Mutating a helical minibinder against a Nif11 domain-containing protein

The starting design was an 88-residue, lysine-rich minibinder that laid two helices against a largely helical target, a Nif11 domain-containing protein from Marinilabiliaceae. All structures and binding outcomes here are computed predictions, with no measurements behind them.

Target sequence: MSIGHALKFIHSFEADQELRKECNSCKSFPELLELLKSRDISFTPQEFEEAINGLRVKCQSYEQADYVNEIMMWFKMFMIERSN

Starting binder: NKNKKKKRKFRRQFRKYILKIFEIIKKSRKLSKSEKSILAQALRKLFWRFWDYFGDNPKSAISFTKKQFSKIKNLILELLKKKKKKKQ

The predicted pose of the binder on its target:
């Protein structure tokens, strides 16, 4: 569990189509956490947000910035259940 | 590099529309948590299909995405109309 695991996930999600397919098949945030645990990835939503904030500061291209914002948007759509 | 510039422009428009729809769902007082979860999953799937498909076939992905946005928008409006009718 760490910001480093969140960073690993963010990079893997961009590069690995099978991971994206598996994540997209998750119906809820608990399912996503279980999937990520099975891949030795563990982080809290706060650690994910901190990883995103760090990546935004370090973005070197428009494409990097766009991806960072897009995965954050996608992840937030899992958080709707937790918000309430 | 024309494709790159067009891809970047549409990606940002796509992201804006997804976020707008998501905020409508999130702020709704008429949708249950279960209904919000179903709609959020639909948005995640639309984003995921666009992301993967757009890289290979930008023109086809743009046309597909516009059609899917309309479908999701209509589904949300139908659900909100049903809730308003039931409340009356």
């Amino acid at each position: 569990m760490s910001i480093g695991h969140a960073l690993k996930f963010i990079h893997s999600f961009e590069a690995d189509q099978e991971l994206r397919k598996e994540c997209n098949s998750c119906k809820s945030f608990p399912e996503l956490l279980e999937l990520l645990k099975s891949r030795d990835i563990s982080f809290t939503p706060q650690e994910f947000e901190e990883a995103i904030n760090g990546l935004r500061v370090k973005c070197q291209s428009y494409e990097q910035a766009d991806y960072v914002n897009e995965i954050m948007m996608w992840f937030k759509m899992f958080m709707i259940e937790r918000s309430n | 590099n024309k494709n790159k510039k067009k891809k970047r422009k549409f990606r940002r428009q796509f992201r804006k529309y997804i976020l707008k729809i998501f905020e409508i769902i999130k702020k709704s007082r008429k949708l249950s948590k279960s209904e919000k979860s179903i709609l959020a999953q639909a948005l995640r799937k639309l984003f995921w299909r666009f992301w993967d498909y757009f890289g290979d076939n930008p023109k086809s992905a743009i046309s597909f995405t516009k059609k899917q946005f309309s479908k999701i928008k209509n589904l949300i409006l139908e659900l909100l109309k049903k809730k308003k009718k039931k409340k009356q």

On the binder's first helix, Lys4, Arg11, Arg12 and Arg15 formed salt bridges along an acidic strip of the target made of Glu63, Asp66 and Glu70. Further along, binder Ile18, Leu19 and Phe22 covered a hydrophobic patch of target Met73, Met77 and Ile80. The second helix reached the same patch through Ala40, Leu43 and Phe47, while its Arg44 lay against target Trp74, Met77 and Phe78. Binder Trp48, Trp51 and Asp52 gathered around target Arg20. Each round mutated the parent sequence, meaning the best binder so far, and was judged against it.

In round 1, swapping Arg11→Ser and Trp48→Met into the parent sequence was predicted to impair binding. Ser11 hydrogen-bonded to target Glu70 but could not replace the arginine's salt bridge. Met48 kept the tryptophan's contacts with target Arg20 and Asn24 and also reached Phe13 and Trp74. Losing a positive charge beside the acidic strip may have outweighed that reach, or the flexible methionine may itself have been a poorer fit.

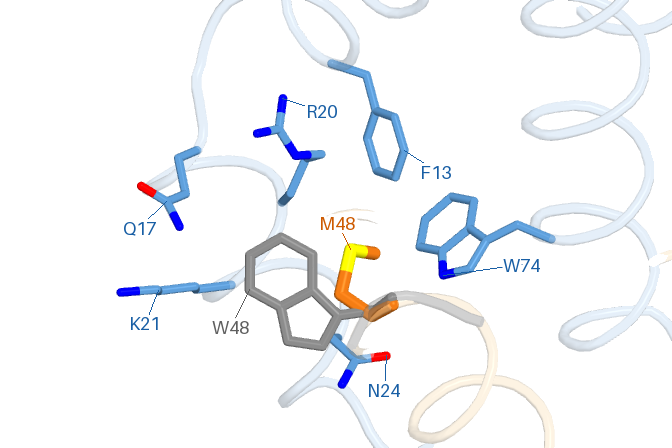
Trp48→Met near target Phe13, Arg20, Asn24 and Trp74, with the old side chain gray, the new one orange and target residues blue. The close-ups each come from a single predicted structure, whose polar contacts are dashed; the text goes by what most predictions agree on, which may be fewer bonds.

With Arg44→Ser and Phe47→Tyr in round 2, predicted binding weakened sharply, and the binder could no longer be placed reliably. Arg44 had lain along the target's hydrophobic side chains while hydrogen-bonding to the backbone of Met77, and serine is too short to do both. Phe47 had rested on target Glu70 and Met73. Adding a hydroxyl to that ring was the milder change, so I suspected the missing arginine.

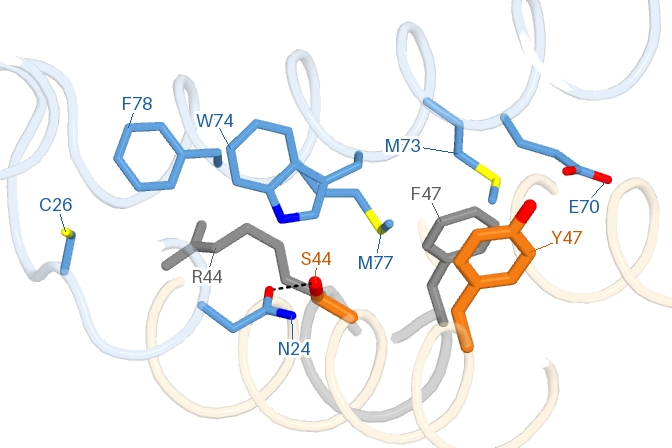
Arg44→Ser and Phe47→Tyr, with target Glu70, Met73, Trp74, Met77 and Phe78.

Grafting Arg12→Lys, Leu43→Ile and Phe47→Tyr onto the parent in round 3 loosened its predicted grip. Ile43 still met target Met77, and Tyr47 kept its neighbors while adding a hydrogen bond to Glu70. Lys12, however, lost the arginine's salt bridge to target Asp66, which binder Arg8 picked up. Binder Arg15 also left target Asn69, and Trp51 left Arg20. The cost may have come from several such small shifts.

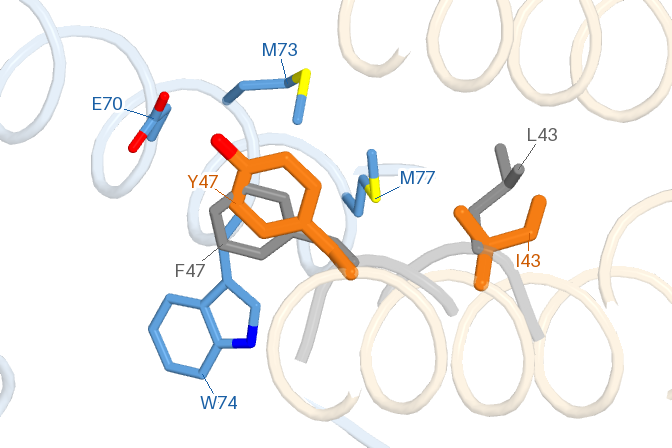
Phe47→Tyr and Leu43→Ile beside target Glu70, Met73, Trp74 and Met77.

Round 4 introduced Phe22→Tyr and Lys36→Phe, which greatly impaired predicted binding and left no dependable model of the complex. Binder Phe22 had covered target Met77 and Ile80, and Lys36 had leaned on Ile80. A hydroxyl is costly to bury against nonpolar surface, and a rigid ring may not fit where a lysine could bend, but these remained guesses.

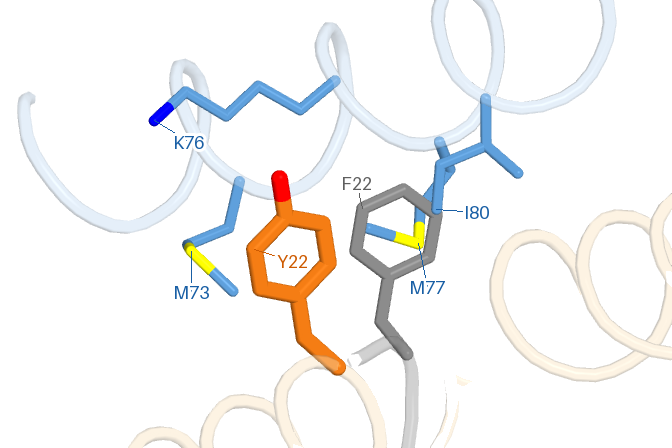
Phe22→Tyr alongside target Met73, Lys76, Met77 and Ile80.

With Ile18→Leu, Lys26→Glu, Ala40→Leu and Leu43→Ala in round 5, computed binding fell steeply, and the binder's position was again uncertain. Binder residues 18, 40 and 43 had all touched target Met77, whereas Lys26 had only grazed Ile80 and Ser83. Enlarging one side chain, shrinking another and reshaping a third probably spoiled the fit around that methionine, even though all stayed hydrophobic.

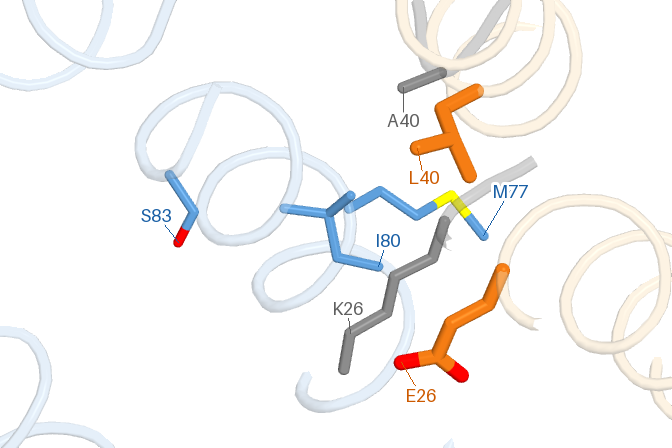
Ala40→Leu and Lys26→Glu, with target Met77, Ile80 and Ser83.

Putting Lys45→Asn and Asp52→Tyr on the parent in round 6 loosened its modelled hold. Tyr52 still lay against target Arg20 but had no charge to sustain the aspartate's salt bridge. The shorter Asn45 fell away from target Asn24, and binder Gln41 lost touch with Lys27. Both mutations thus gave something up along this edge of the interface.

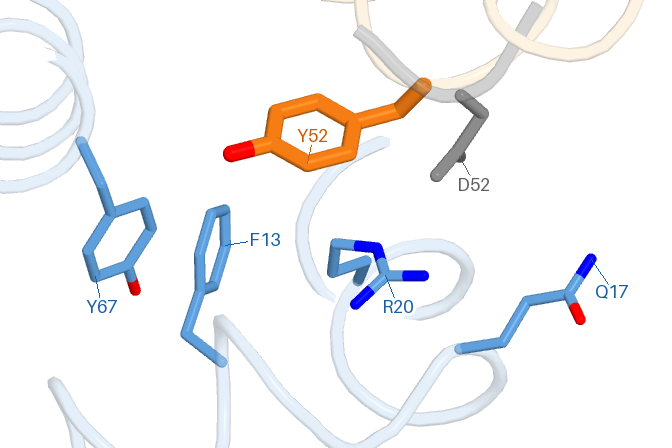
Asp52→Tyr near target Phe13, Gln17, Arg20 and Tyr67.

Swapped in for round 7, Lys33→Leu, Ser37→Gln and Trp48→Phe were predicted to boost binding. Lys33 had only skimmed the target's tail, but Leu33 settled against Ile80 and Arg82, plausibly extending the hydrophobic cover. Gln37 gave up the serine's hydrogen bond to target Glu81, and Phe48 kept Arg20 but not Asn24. Binder Arg11 also gained contact with target Asp66. No single mutation could be credited, and all three entered the new parent.

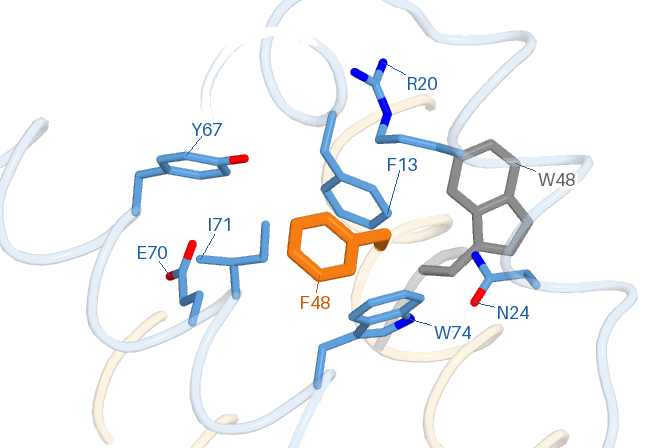
Trp48→Phe among target Phe13, Arg20, Asn24, Tyr67 and Trp74.

With Arg8→His and Trp51→His in round 8, predicted binding improved. His8 stayed against target Tyr62 and exchanged the arginine's salt bridge to Glu63 for a hydrogen bond to Asp66, while binder Arg12 lost its bridge to that aspartate. His51 preserved the tryptophan's hydrogen bond to target Glu70 and added contact with Tyr67. A compact ring that can donate a hydrogen bond seemed to suit both sites, each pairing a tyrosine with a carboxylate. Both histidines were carried forward.

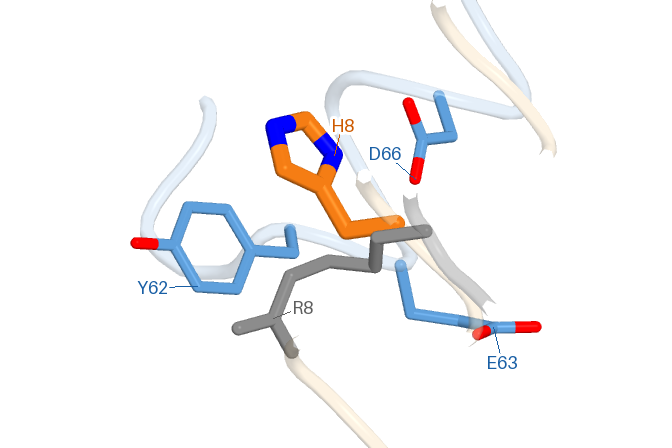
Arg8→His next to target Tyr62, Glu63 and Asp66.

Grafting Ile18→Gln, Phe22→Tyr and Gln41→Pro onto this parent in round 9 severely loosened its predicted grip. Gln18 and Tyr22 kept the old contacts but brought polar groups up to target Met77. Gln41 had by now been hydrogen-bonding to the backbone of target Asn24 and Ser25 and touching Lys27. Proline lost all of that and may also have distorted the second helix. Elsewhere, binder Arg15 left target Met73 and Leu33 left Ile80, and a new salt bridge from binder Arg44 to Glu81 did not make up the difference.

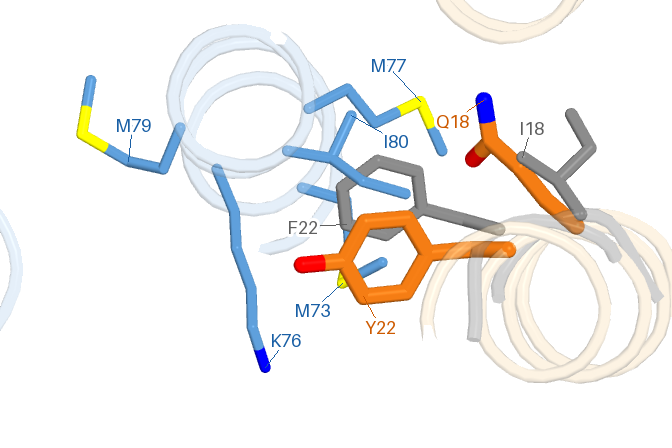
Phe22→Tyr and Ile18→Gln beside target Met73, Lys76, Met77 and Ile80.

In round 10, the Leu33→Lys and Arg44→Ile changes impaired computed binding. Lys33 moved from target Ile80 to Glu81. Ile44 retained target Trp74 and Met77 but lost Phe78, along with the arginine's hydrogen bonds to the backbone of Cys26 and Met77. Binder Gln41 and Lys45 also lost contacts. Together with round 2, this suggested that position 44 needed a polar tip as well as a long aliphatic stem.

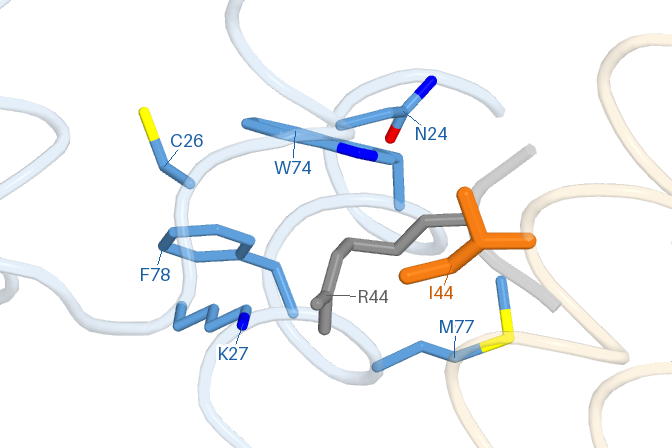
Arg44→Ile, with target Cys26, Trp74, Met77 and Phe78.

With Arg15→Lys and Phe48→Ser in round 11, binding was predicted to weaken. Arg15 had bridged target Asp66 and Glu70 together, as a broad guanidinium group can, whereas Lys15 held only Glu70 and lost Asn69. Ser48 hydrogen-bonded to target Asn24 but gave up the ring's contacts with Gln17, Arg20 and Lys21. Either loss could have explained the drop.

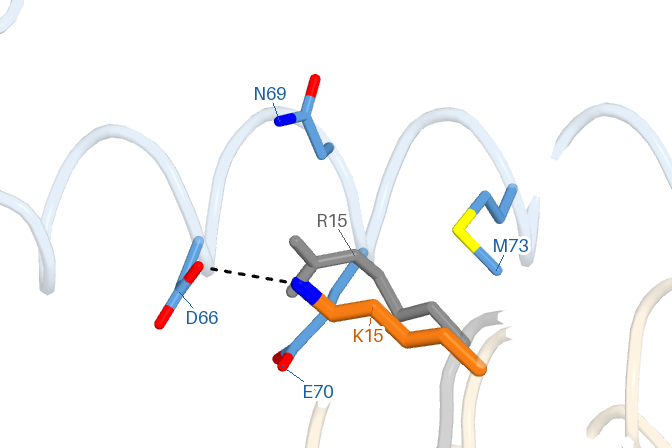
Arg15→Lys facing target Asp66, Asn69, Glu70 and Met73.

Adding His8→Arg and Phe48→Met to the parent in round 12 loosened its expected grip. Arg8 kept target Tyr62 and made a salt bridge to Asp66 in place of the histidine's hydrogen bond. Met48 again reached target Phe13, Arg20, Asn24 and Trp74, while leaving Gln17 and Lys21. The contacts did not readily explain the result, though methionine at 48 had now appeared in two weaker variants.

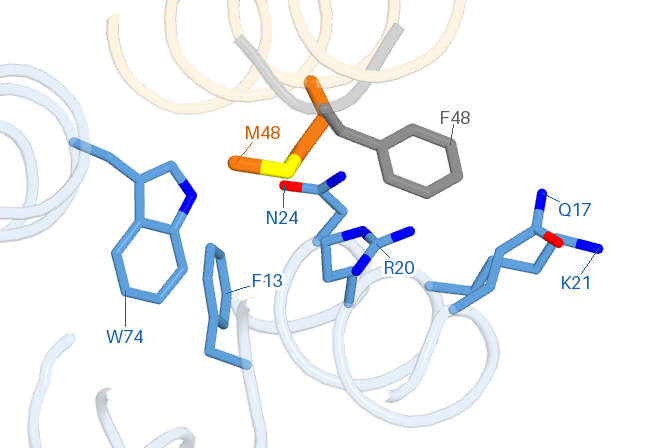
Phe48→Met among target Phe13, Gln17, Arg20, Asn24 and Trp74.

Round 13 swapped in Phe22→Ile, Lys26→Phe, Leu31→Ser and His51→Lys, and predicted binding was so badly impaired that no trustworthy docking emerged. Binder Lys26 and the loop residue Leu31 had made little or no contact with the target. Phe22, by contrast, had spanned target Lys76, Met77 and Ile80, and His51 had held Tyr67 and Glu70. Removing rings at opposite ends of the interface was a likely cause, although an effect on the binder's own fold was possible.

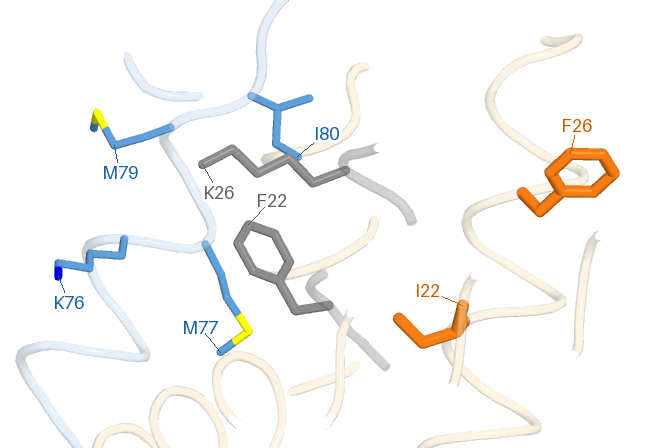
Phe22→Ile and Lys26→Phe near target Lys76, Met77, Met79 and Ile80, with the variant laid onto the earlier design's pose.

With Lys7→Thr, Phe47→Tyr and Phe50→Tyr in round 14, predicted binding held roughly steady, and the parent was retained. Thr7 lost a salt bridge to target Glu63, and Tyr50 lost a glancing contact with Glu70. Tyr47 hydrogen-bonded to target Glu70 but left Trp74. Tyrosine at 47 therefore appeared tolerable, which pointed toward its companion mutations as the trouble in rounds 2 and 3.

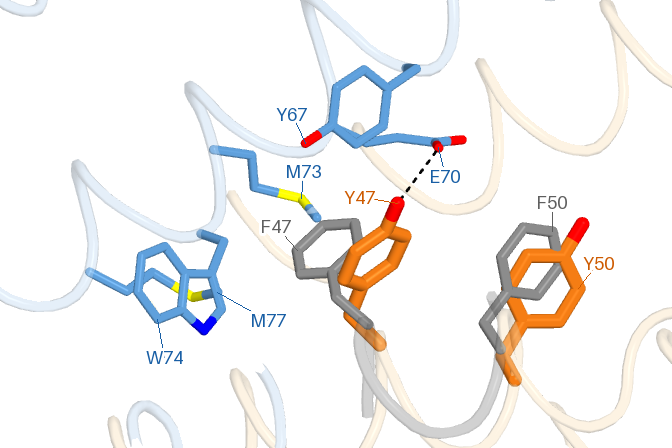
Phe47→Tyr and Phe50→Tyr, with target Tyr67, Glu70, Met73 and Trp74.

Grafting Ile38→Asp, Phe47→Leu, Tyr53→Ala and Gly55→Lys onto the parent in round 15 improved its predicted grip. Asp38 made a salt bridge to target Lys27 from a previously idle position. Leu47 kept the phenylalanine's contacts with target Glu70, Met73 and Trp74, and neighboring binder Phe48 gained Tyr67, Glu70 and Ile71, perhaps because the smaller leucine made room. Positions 53 and 55 stayed off the target, though alanine and lysine may have favored the helix. All four mutations were kept.

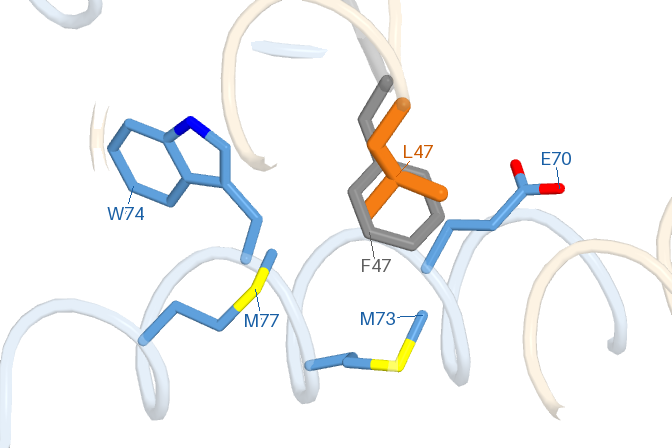
Phe47→Leu against target Glu70, Met73, Trp74 and Met77.

In round 16, swapping in Lys45→Ile and Pro58→Asp was predicted to boost binding, and both were adopted. Ile45 touched target Asn24 just as the lysine had, and loop position 58 stayed clear of the target. Binder Leu47 extended to target Met77, and His51 again showed its contacts with Tyr67 and Glu70. The mutated residues' own contacts did not explain the gain, so a subtle reseating of the second helix was my best guess.

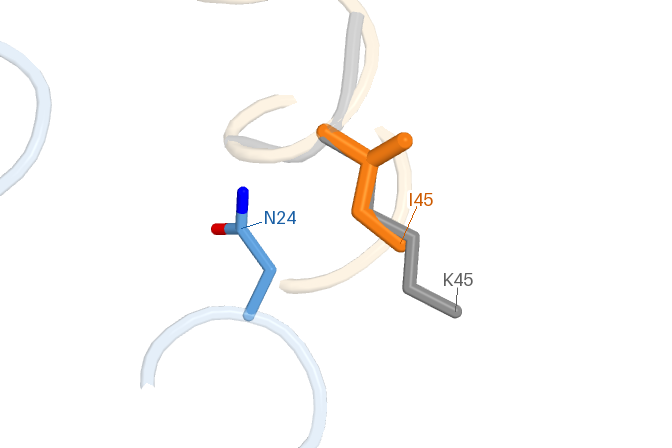
Lys45→Ile beside target Asn24.

That variant was the best overall, combining the mutations of rounds 7, 8, 15 and 16. Its predicted binding was far better than the starting design's, and its interface was modelled with confidence.

Final binder: NKNKKKKHKFRRQFRKYILKIFEIIKKSRKLSLSEKQDLAQALRILLFRFHDAFKDNDKSAISFTKKQFSKIKNLILELLKKKKKKKQ

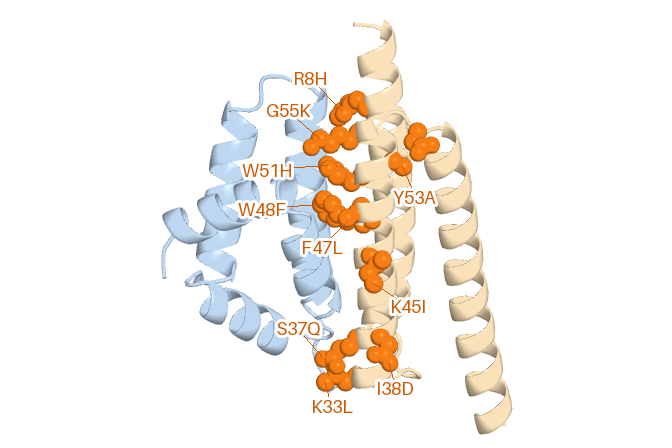
The whole final complex, with the target pale blue, the binder pale orange and side chains that differ from the start as orange spheres.

For this target, the predictions favored a close hydrophobic fit over Met73, Trp74, Met77 and Ile80, supplied by binder Ile18, Phe22, Leu43 and Leu47, with Leu33 at the rim and Phe48 reaching target Phe13, Tyr67 and Ile71. They favored arginines at binder positions 11 and 15 for the acidic strip, and histidines at 8 and 51 where tyrosine meets carboxylate. Binder Arg44 and Gln41 supplied long side chains that hydrogen-bonded to the target's backbone, while Asp38 and Asp52 answered target Lys27 and Arg20.

The changes to avoid, according to the predictions, were replacing Phe22 or Arg44, reshaping or adding polarity to the cluster around target Met77, putting proline at 41, placing methionine or serine at 48, and giving up the salt bridges of Arg11, Arg15 or Asp52. Because mutations always came in groups, each of these preferences remains an inference.